An aspartate close to the end of a helix is the most distinctive feature of this site. It carries a full negative charge, yet its neighbors include a greasy isoleucine and a tyrosine, so a binder must offer it charge or hydrogen bonds while keeping nonpolar surface close by. The target is a HicB-like antitoxin domain from Lactobacillaceae, and the binder is a minibinder of 92 residues. Nothing here was measured: the structures and the binding outcomes alike are computational predictions.

Target sequence: MKKPNVVSYPAIFDNQNNEGYYTVTFPDIPDTVSQGKTLEEAIHEAPDAIAIALPDYEKYPHSSDIQQIQAKNPDKIVRMVSVNMNAKM
Starting design: SEEEIVREALRVAKEVHRVSIKLAEAEKGPPSKETAELEREKEELRQELDRLARELGVEPLAPAESSGLLIYVMVKYARKNYPELLKEYGYQ

The aspartate is the target's D56. In the starting model, the binder's K14 formed a salt bridge with it and H17 a hydrogen bond, both from helix 1, while I21 lay against D56 and the target's Y57. Other acidic residues of the target were also engaged: D31 by the binder's K42, and E45 and D48 by K76 and R79 on helix 3. Between these charges lay nonpolar ground. The binder's V75 and Y91 touched the target's I52, L69 and Y72 covered its strand residues V33 and Q35, and L61 reached its Y21.

Step 1 was the mutation Y91F, in the loop at the binder's C-terminal end. The modelled interface improved, and F91 was kept in the best design so far. Y91 had rested on the target's I52, and F91 did the same. Losing a polar hydroxyl beside a nonpolar isoleucine probably suited this spot. Elsewhere, the binder's A24 gained contact with the target's P30, and the backbone of G68 a hydrogen bond to D31.

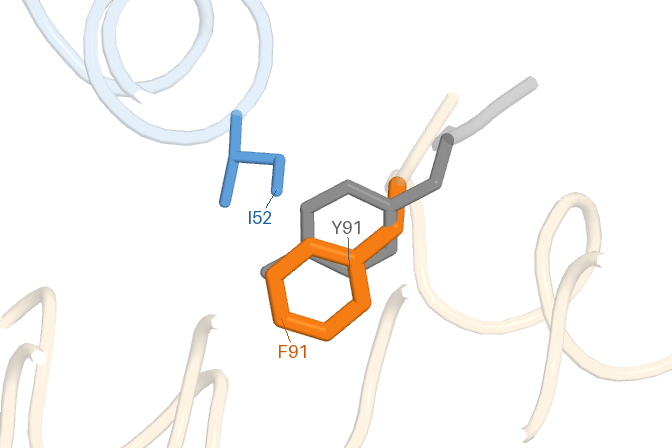
Close-up of Y91F near the target's I52, with the old side chain in gray, the new one in orange and the target in blue. In every panel, a dashed line is a polar contact in that particular model; the discussion ignores those that don't recur across predictions.

Step 2 combined I21L on helix 1, A62V in a loop and V75A on helix 3. Together they came out behind in the prediction, so the best design so far did not change. All three positions kept their contacts: L21 with the target's D56 and Y57, V62 with Y21, and A75 with I52. Y72, however, lost its contact with Q35. The smaller alanine probably covered I52 less fully, but the mutations were not separated, so the loss cannot be assigned.

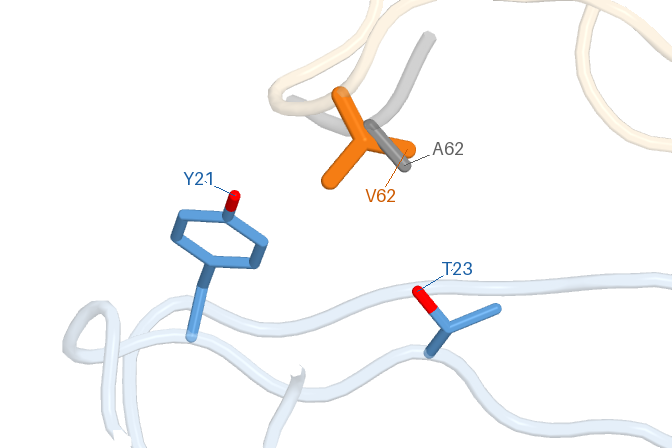
Close-up of A62V near the target's Y21 and T23.

Step 3 combined H17N on helix 1 with V73D and V75F on helix 3. This set was predicted to be helpful, and all three mutations were carried forward. N17 kept the hydrogen bonds to D56 and to the backbone of A53 on the target. F75 still covered I52, probably with more nonpolar surface than valine, while D73 had no steady partner. R18 gained a salt bridge with D56, and K76 lost its salt bridges with E45 and D48. The gain belongs to the set, not to any one member.

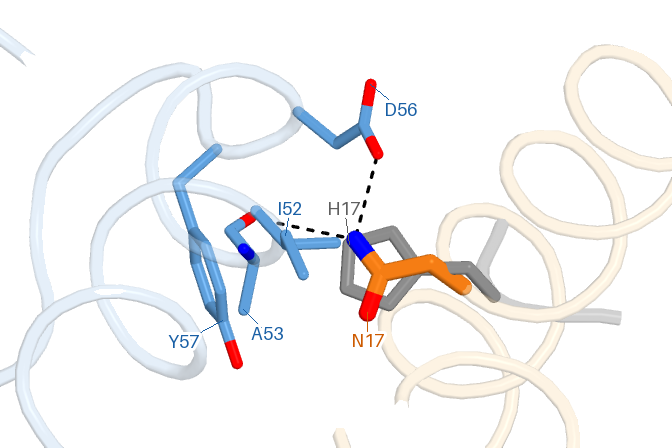
Close-up of H17N near the target's I52, A53, D56 and Y57.

Step 4 combined V16L on helix 1, P60V in a loop and K80E on helix 3. The design came out ahead in the prediction, and all three mutations joined the best design so far. The contacts do not explain why. V16 had only grazed the target's D31 and L16 did not hold it, while positions 60 and 80 had no steady target contact before or after. The binder's S20 and S67 even lost their hydrogen bonds to D31.

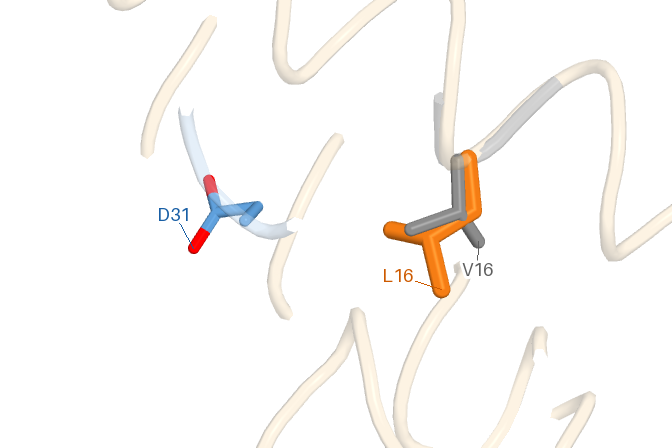
Close-up of V16L near the target's D31.

Step 5 combined S20K on helix 1 with L69F and I71M on helix 3. The result was a large predicted loss, and the mutations were dropped. On paper, the contacts looked richer: K20 hydrogen-bonded to T32 and the backbone of D31, and F69 added T23 to the V33 and Q35 that L69 already touched. M71 grazed I52, as I71 had. Against that, K14 lost its hydrogen bond to the backbone of I52, and F91 its contact with A51. New contacts evidently did not guarantee a better prediction, and the cause stays open.

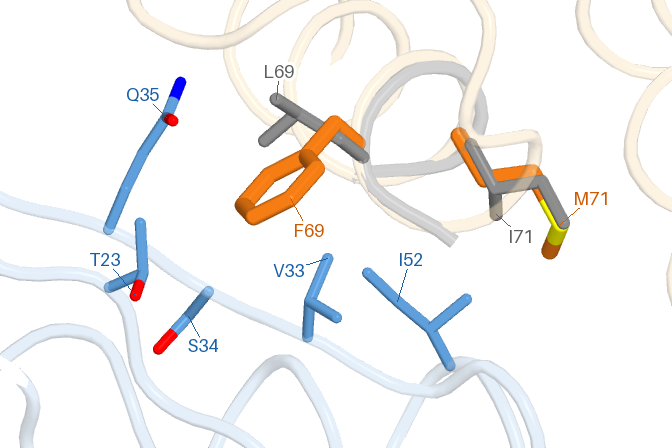
Close-up of L69F and I71M near the target's T23, V33, S34, Q35 and I52.

Step 6 combined N17R and I21K on helix 1 with Y89Q on helix 4. The variant was far less likely to bind, by the model, and the best design so far stood. N17 had hydrogen-bonded to D56 and the backbone of A53, I21 had lain against D56 and Y57, and the backbone of the binder's Y89 had bonded to the target's K88. The variant gave no dependable placement, so its new contacts cannot be read. Swapping nonpolar I21 for a charged lysine probably cost contact with Y57, despite the nearby aspartate.

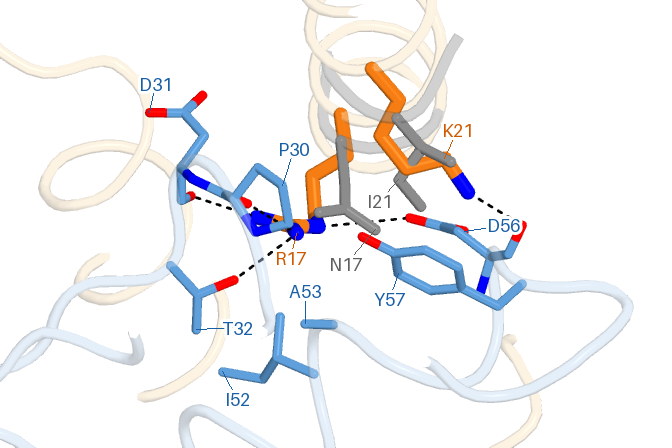
Close-up of N17R and I21K near the target's P30, D31, T32, I52, A53, D56 and Y57.

Step 7 combined L61I and P63V, both in a loop, with Q92E at the C-terminus. The set was predicted to be strongly harmful and was not kept. L61 had covered the target's Y21 and Q35, P63 had no steady partner, and Q92 had paired backbone to backbone with K88. The model could not settle on a pose for the variant, so the contacts offer no explanation. Charge alone gives none either, since glutamate should not repel a lysine.

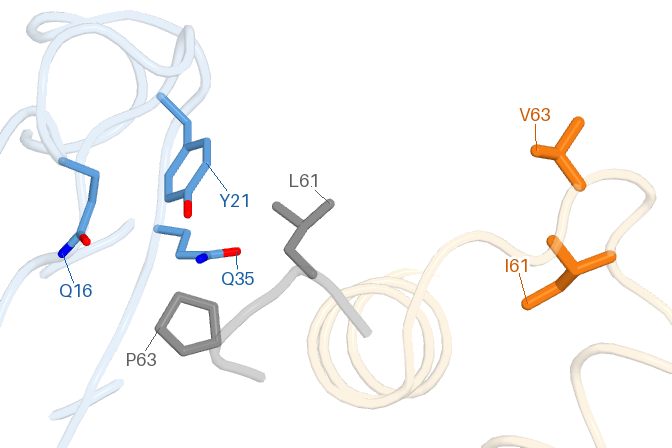
Close-up of L61I and P63V, with the variant laid onto the earlier design's pose, near the target's Q16, Y21 and Q35.

Step 8 was I21N alone, on helix 1. The modelled interface deteriorated sharply, and I21 stayed. The isoleucine had touched both D56 and Y57. The asparagine kept Y57 and added a hydrogen bond to it, but lost D56. A polar side chain probably replaced nonpolar contact poorly here, and the new hydrogen bond did not make up for it.

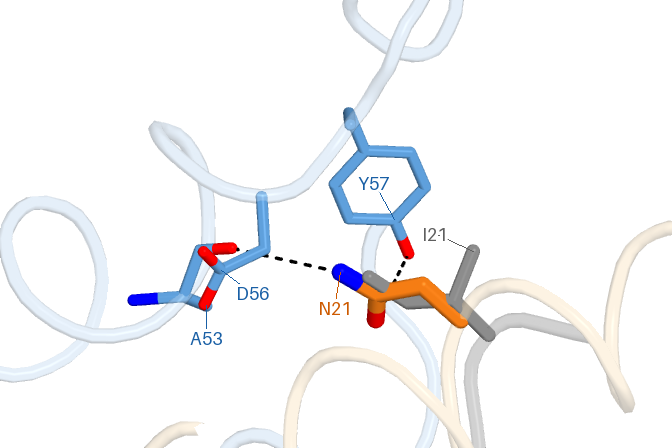
Close-up of I21N near the target's A53, D56 and Y57.

Step 9 was I71T alone, on helix 3. It brought a large predicted loss, leaving the best design so far as it was. I71 had only brushed the target's I52, and the variant had no trustworthy pose to compare. So slight a contact does not explain so large an effect. Threonine is more polar than isoleucine, which may matter, but the model does not show where.

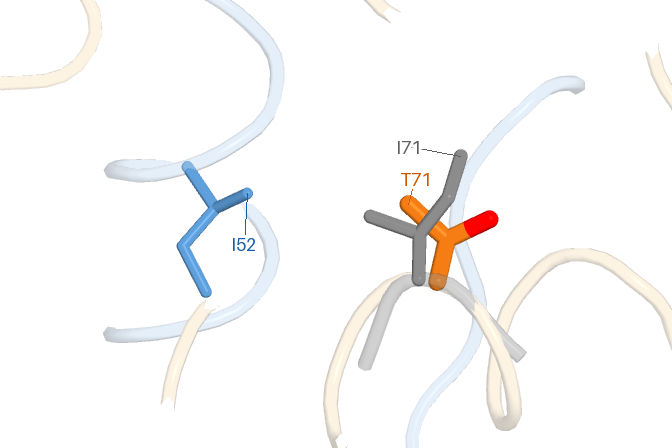
Close-up of I71T near the target's I52.

Step 10 combined N17T and A24L on helix 1 with L61V in a loop. The trio fell far behind in the prediction and was set aside. L24 still touched P30, and V61 still touched Y21 and Q35. The visible change was at position 17, where T17 rested against A53 and D56 but made neither of asparagine's hydrogen bonds. That loss may have contributed, though the three mutations were never separated.

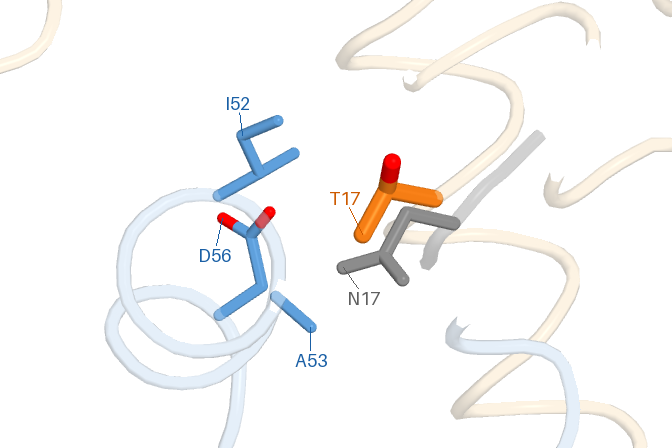
Close-up of N17T near the target's I52, A53 and D56.

Step 11 was F75I alone, on helix 3. By the model, the design was far less likely to bind, and F75 was retained. I75 still touched I52, so the direct contact survived. Around it, K14 lost its hydrogen bond to the backbone of I52, and Y72 lost both V33 and its hydrogen bond to the backbone of Q35. Isoleucine is nonpolar too, so phenylalanine's larger aromatic ring probably mattered.

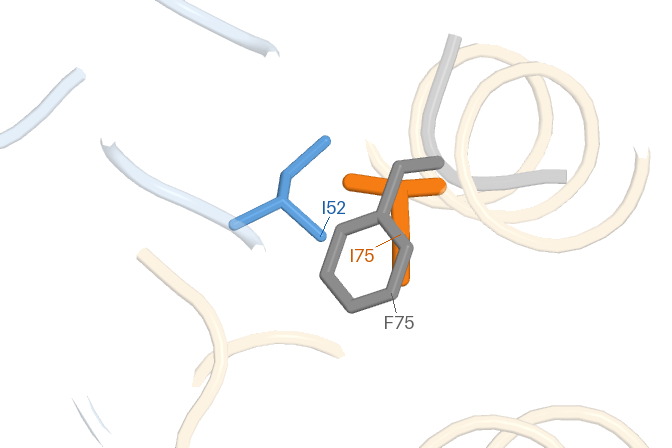
Close-up of F75I near the target's I52.

Step 12 was S20A alone, on helix 1. It was predicted to be harmless, with the outcome about level, and S20 remained in the best design so far. Serine and alanine both rested against the target's D31. Since S20 was no longer hydrogen-bonded to D31, removing its hydroxyl probably cost little.

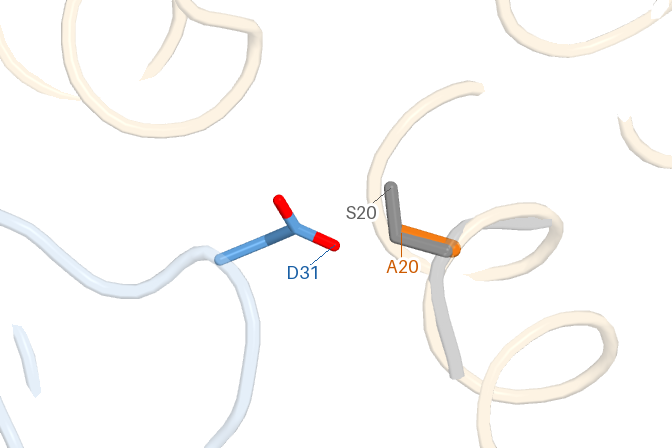
Close-up of S20A near the target's D31.

Step 13 combined A62S and A64G in a loop with F75V on helix 3. The prediction was much worse, and none of the three was kept. S62 grazed Q35 where A62 had grazed Y21, position 64 touched nothing steadily, and V75 still met I52. The whole binder shifted, and K14 and Y72 lost the same contacts as in F75I. The smaller side chain at 75 is a plausible contributor, not a proven one.

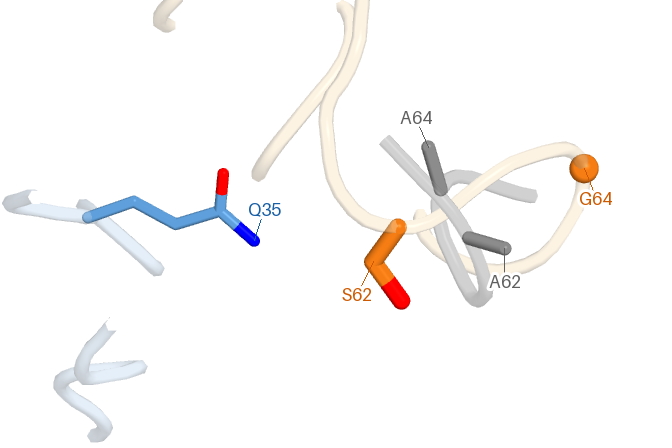
Close-up of A62S and A64G near the target's Q35.

Step 14 combined R18K on helix 1 with L69E and R79Q on helix 3. This was another large predicted loss, and the earlier residues stayed. R18 had formed a salt bridge with D56, R79 had done so with E45 and D48, and L69 had covered V33 and Q35. No reliable pose emerged for the variant. L69E probably put a charge against nonpolar V33, while R79Q removed a positive charge facing two acids, but their shares are unknown.

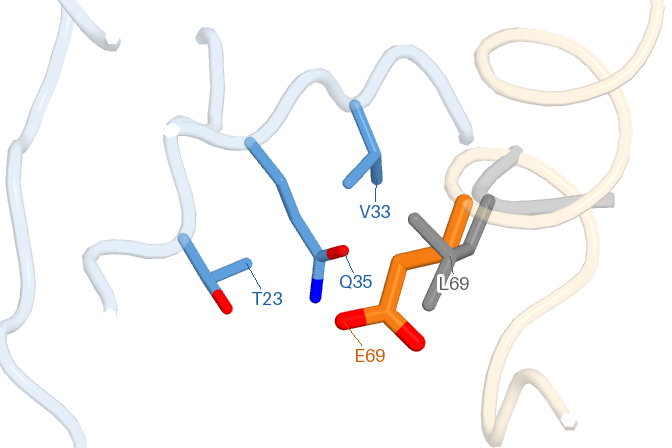
Close-up of L69E, with the variant laid onto the earlier design's pose, near the target's T23, V33 and Q35.

Step 15 combined I21F on helix 1, K42H on helix 2 and Q92L at the C-terminus. The modelled interface deteriorated badly, so the set was discarded. F21 held neither D56 nor Y57, H42 had a hydrogen bond to D31 in place of lysine's salt bridge, and L92 lost the backbone pairing with K88. R18 also lost its salt bridge with D56. S20 and S67 regained hydrogen bonds to D31, without rescuing the prediction. Phenylalanine's bulk may have fitted poorly at 21.

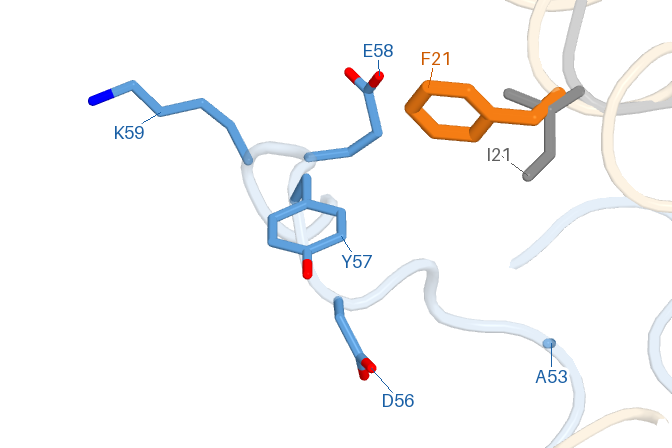
Close-up of I21F near the target's A53, D56, Y57, E58 and K59.

Step 16 combined Y72Q and F75I on helix 3 with Q92A at the C-terminus. It was predicted to be severely harmful, and the best design so far held. Y72 had covered V33, S34, Q35 and E45, with hydrogen bonds to E45 and the backbone of Q35. Q72 made only loose contacts and neither bond, probably because glutamine lacks the aromatic ring. I75 still met I52, and A92 lost its pairing with K88. F75I was already costly alone, so Y72Q cannot take all the blame.

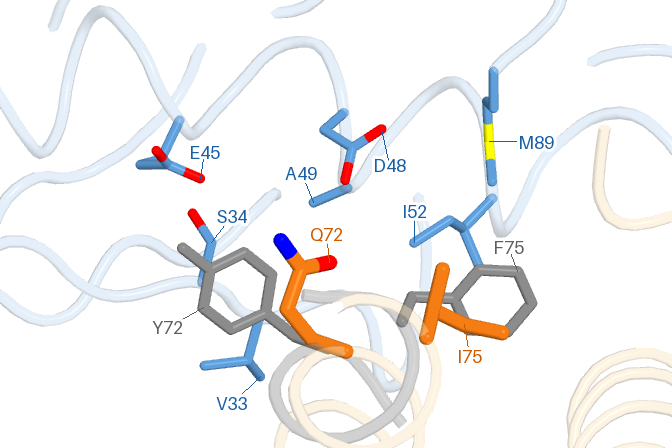
Close-up of Y72Q and F75I near the target's V33, S34, E45, D48, A49, I52 and M89.

Step 17 was Y89M alone, on helix 4. It came out far behind in the prediction, and Y89 stayed. The backbone hydrogen bond from the binder's residue 89 to the target's K88 disappeared. So did the contacts of F91 with A51 and I52, and the backbone pairing of Q92 with K88. As the lost bond was a backbone one, the side chain probably acted indirectly, by disturbing the chain's end.

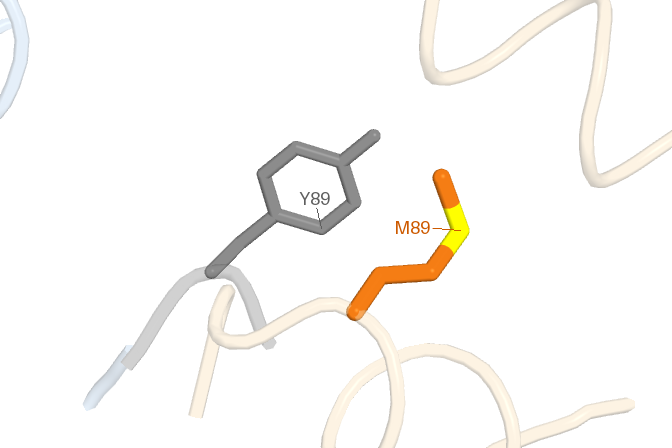
Close-up of Y89M, with the old binder laid onto the new pose and no target residue close enough to be drawn.

The overall best was therefore the design reached at step 4, carrying V16L, H17N, P60V, V73D, V75F, K80E and Y91F. It was predicted to be far better than the starting design.

Final design: SEEEIVREALRVAKELNRVSIKLAEAEKGPPSKETAELEREKEELRQELDRLARELGVEVLAPAESSGLLIYDMFKYARENYPELLKEYGFQ

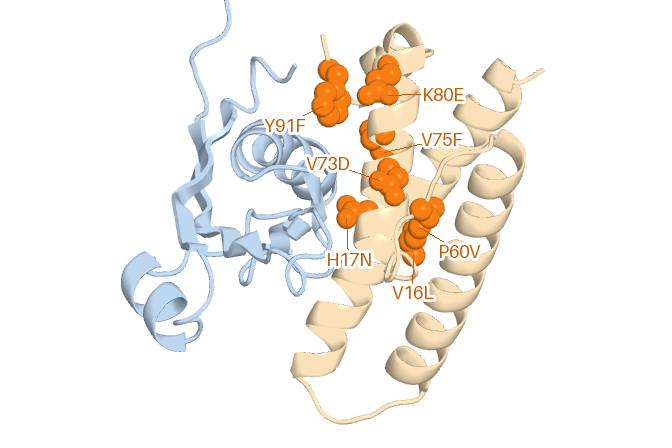
The whole final complex, with the target in pale blue, the binder in pale orange and the side chains that differ from the start as orange spheres.

What this target wants, as far as the predictions favor anything, is positive charge around a nonpolar center. In the final model, K14 and R18 answer D56, K42 answers D31, and R79 answers E45 and D48; replacements at 18, 42 and 79 were tried only in losing sets, so their separate worth is unproven. At 21, isoleucine is favored: asparagine failed alone, and leucine, lysine and phenylalanine were in sets that lost. At 75, phenylalanine is favored over isoleucine, with valine and alanine doubtful, and at 91 phenylalanine is favored over tyrosine. Keep I71 and Y89 as well, since I71T and Y89M each brought a large predicted loss alone, though direct contacts explain little of it. Asparagine at 17, leucine at 61 and 69, and tyrosine at 72 are sensible choices with less certain support, because their replacements were tested only in company. Position 20 tolerates serine or alanine. Avoid polar side chains where the binder meets Y57, be wary of acidic ones near V33, and do not assume that an added hydrogen bond will repay lost nonpolar contact.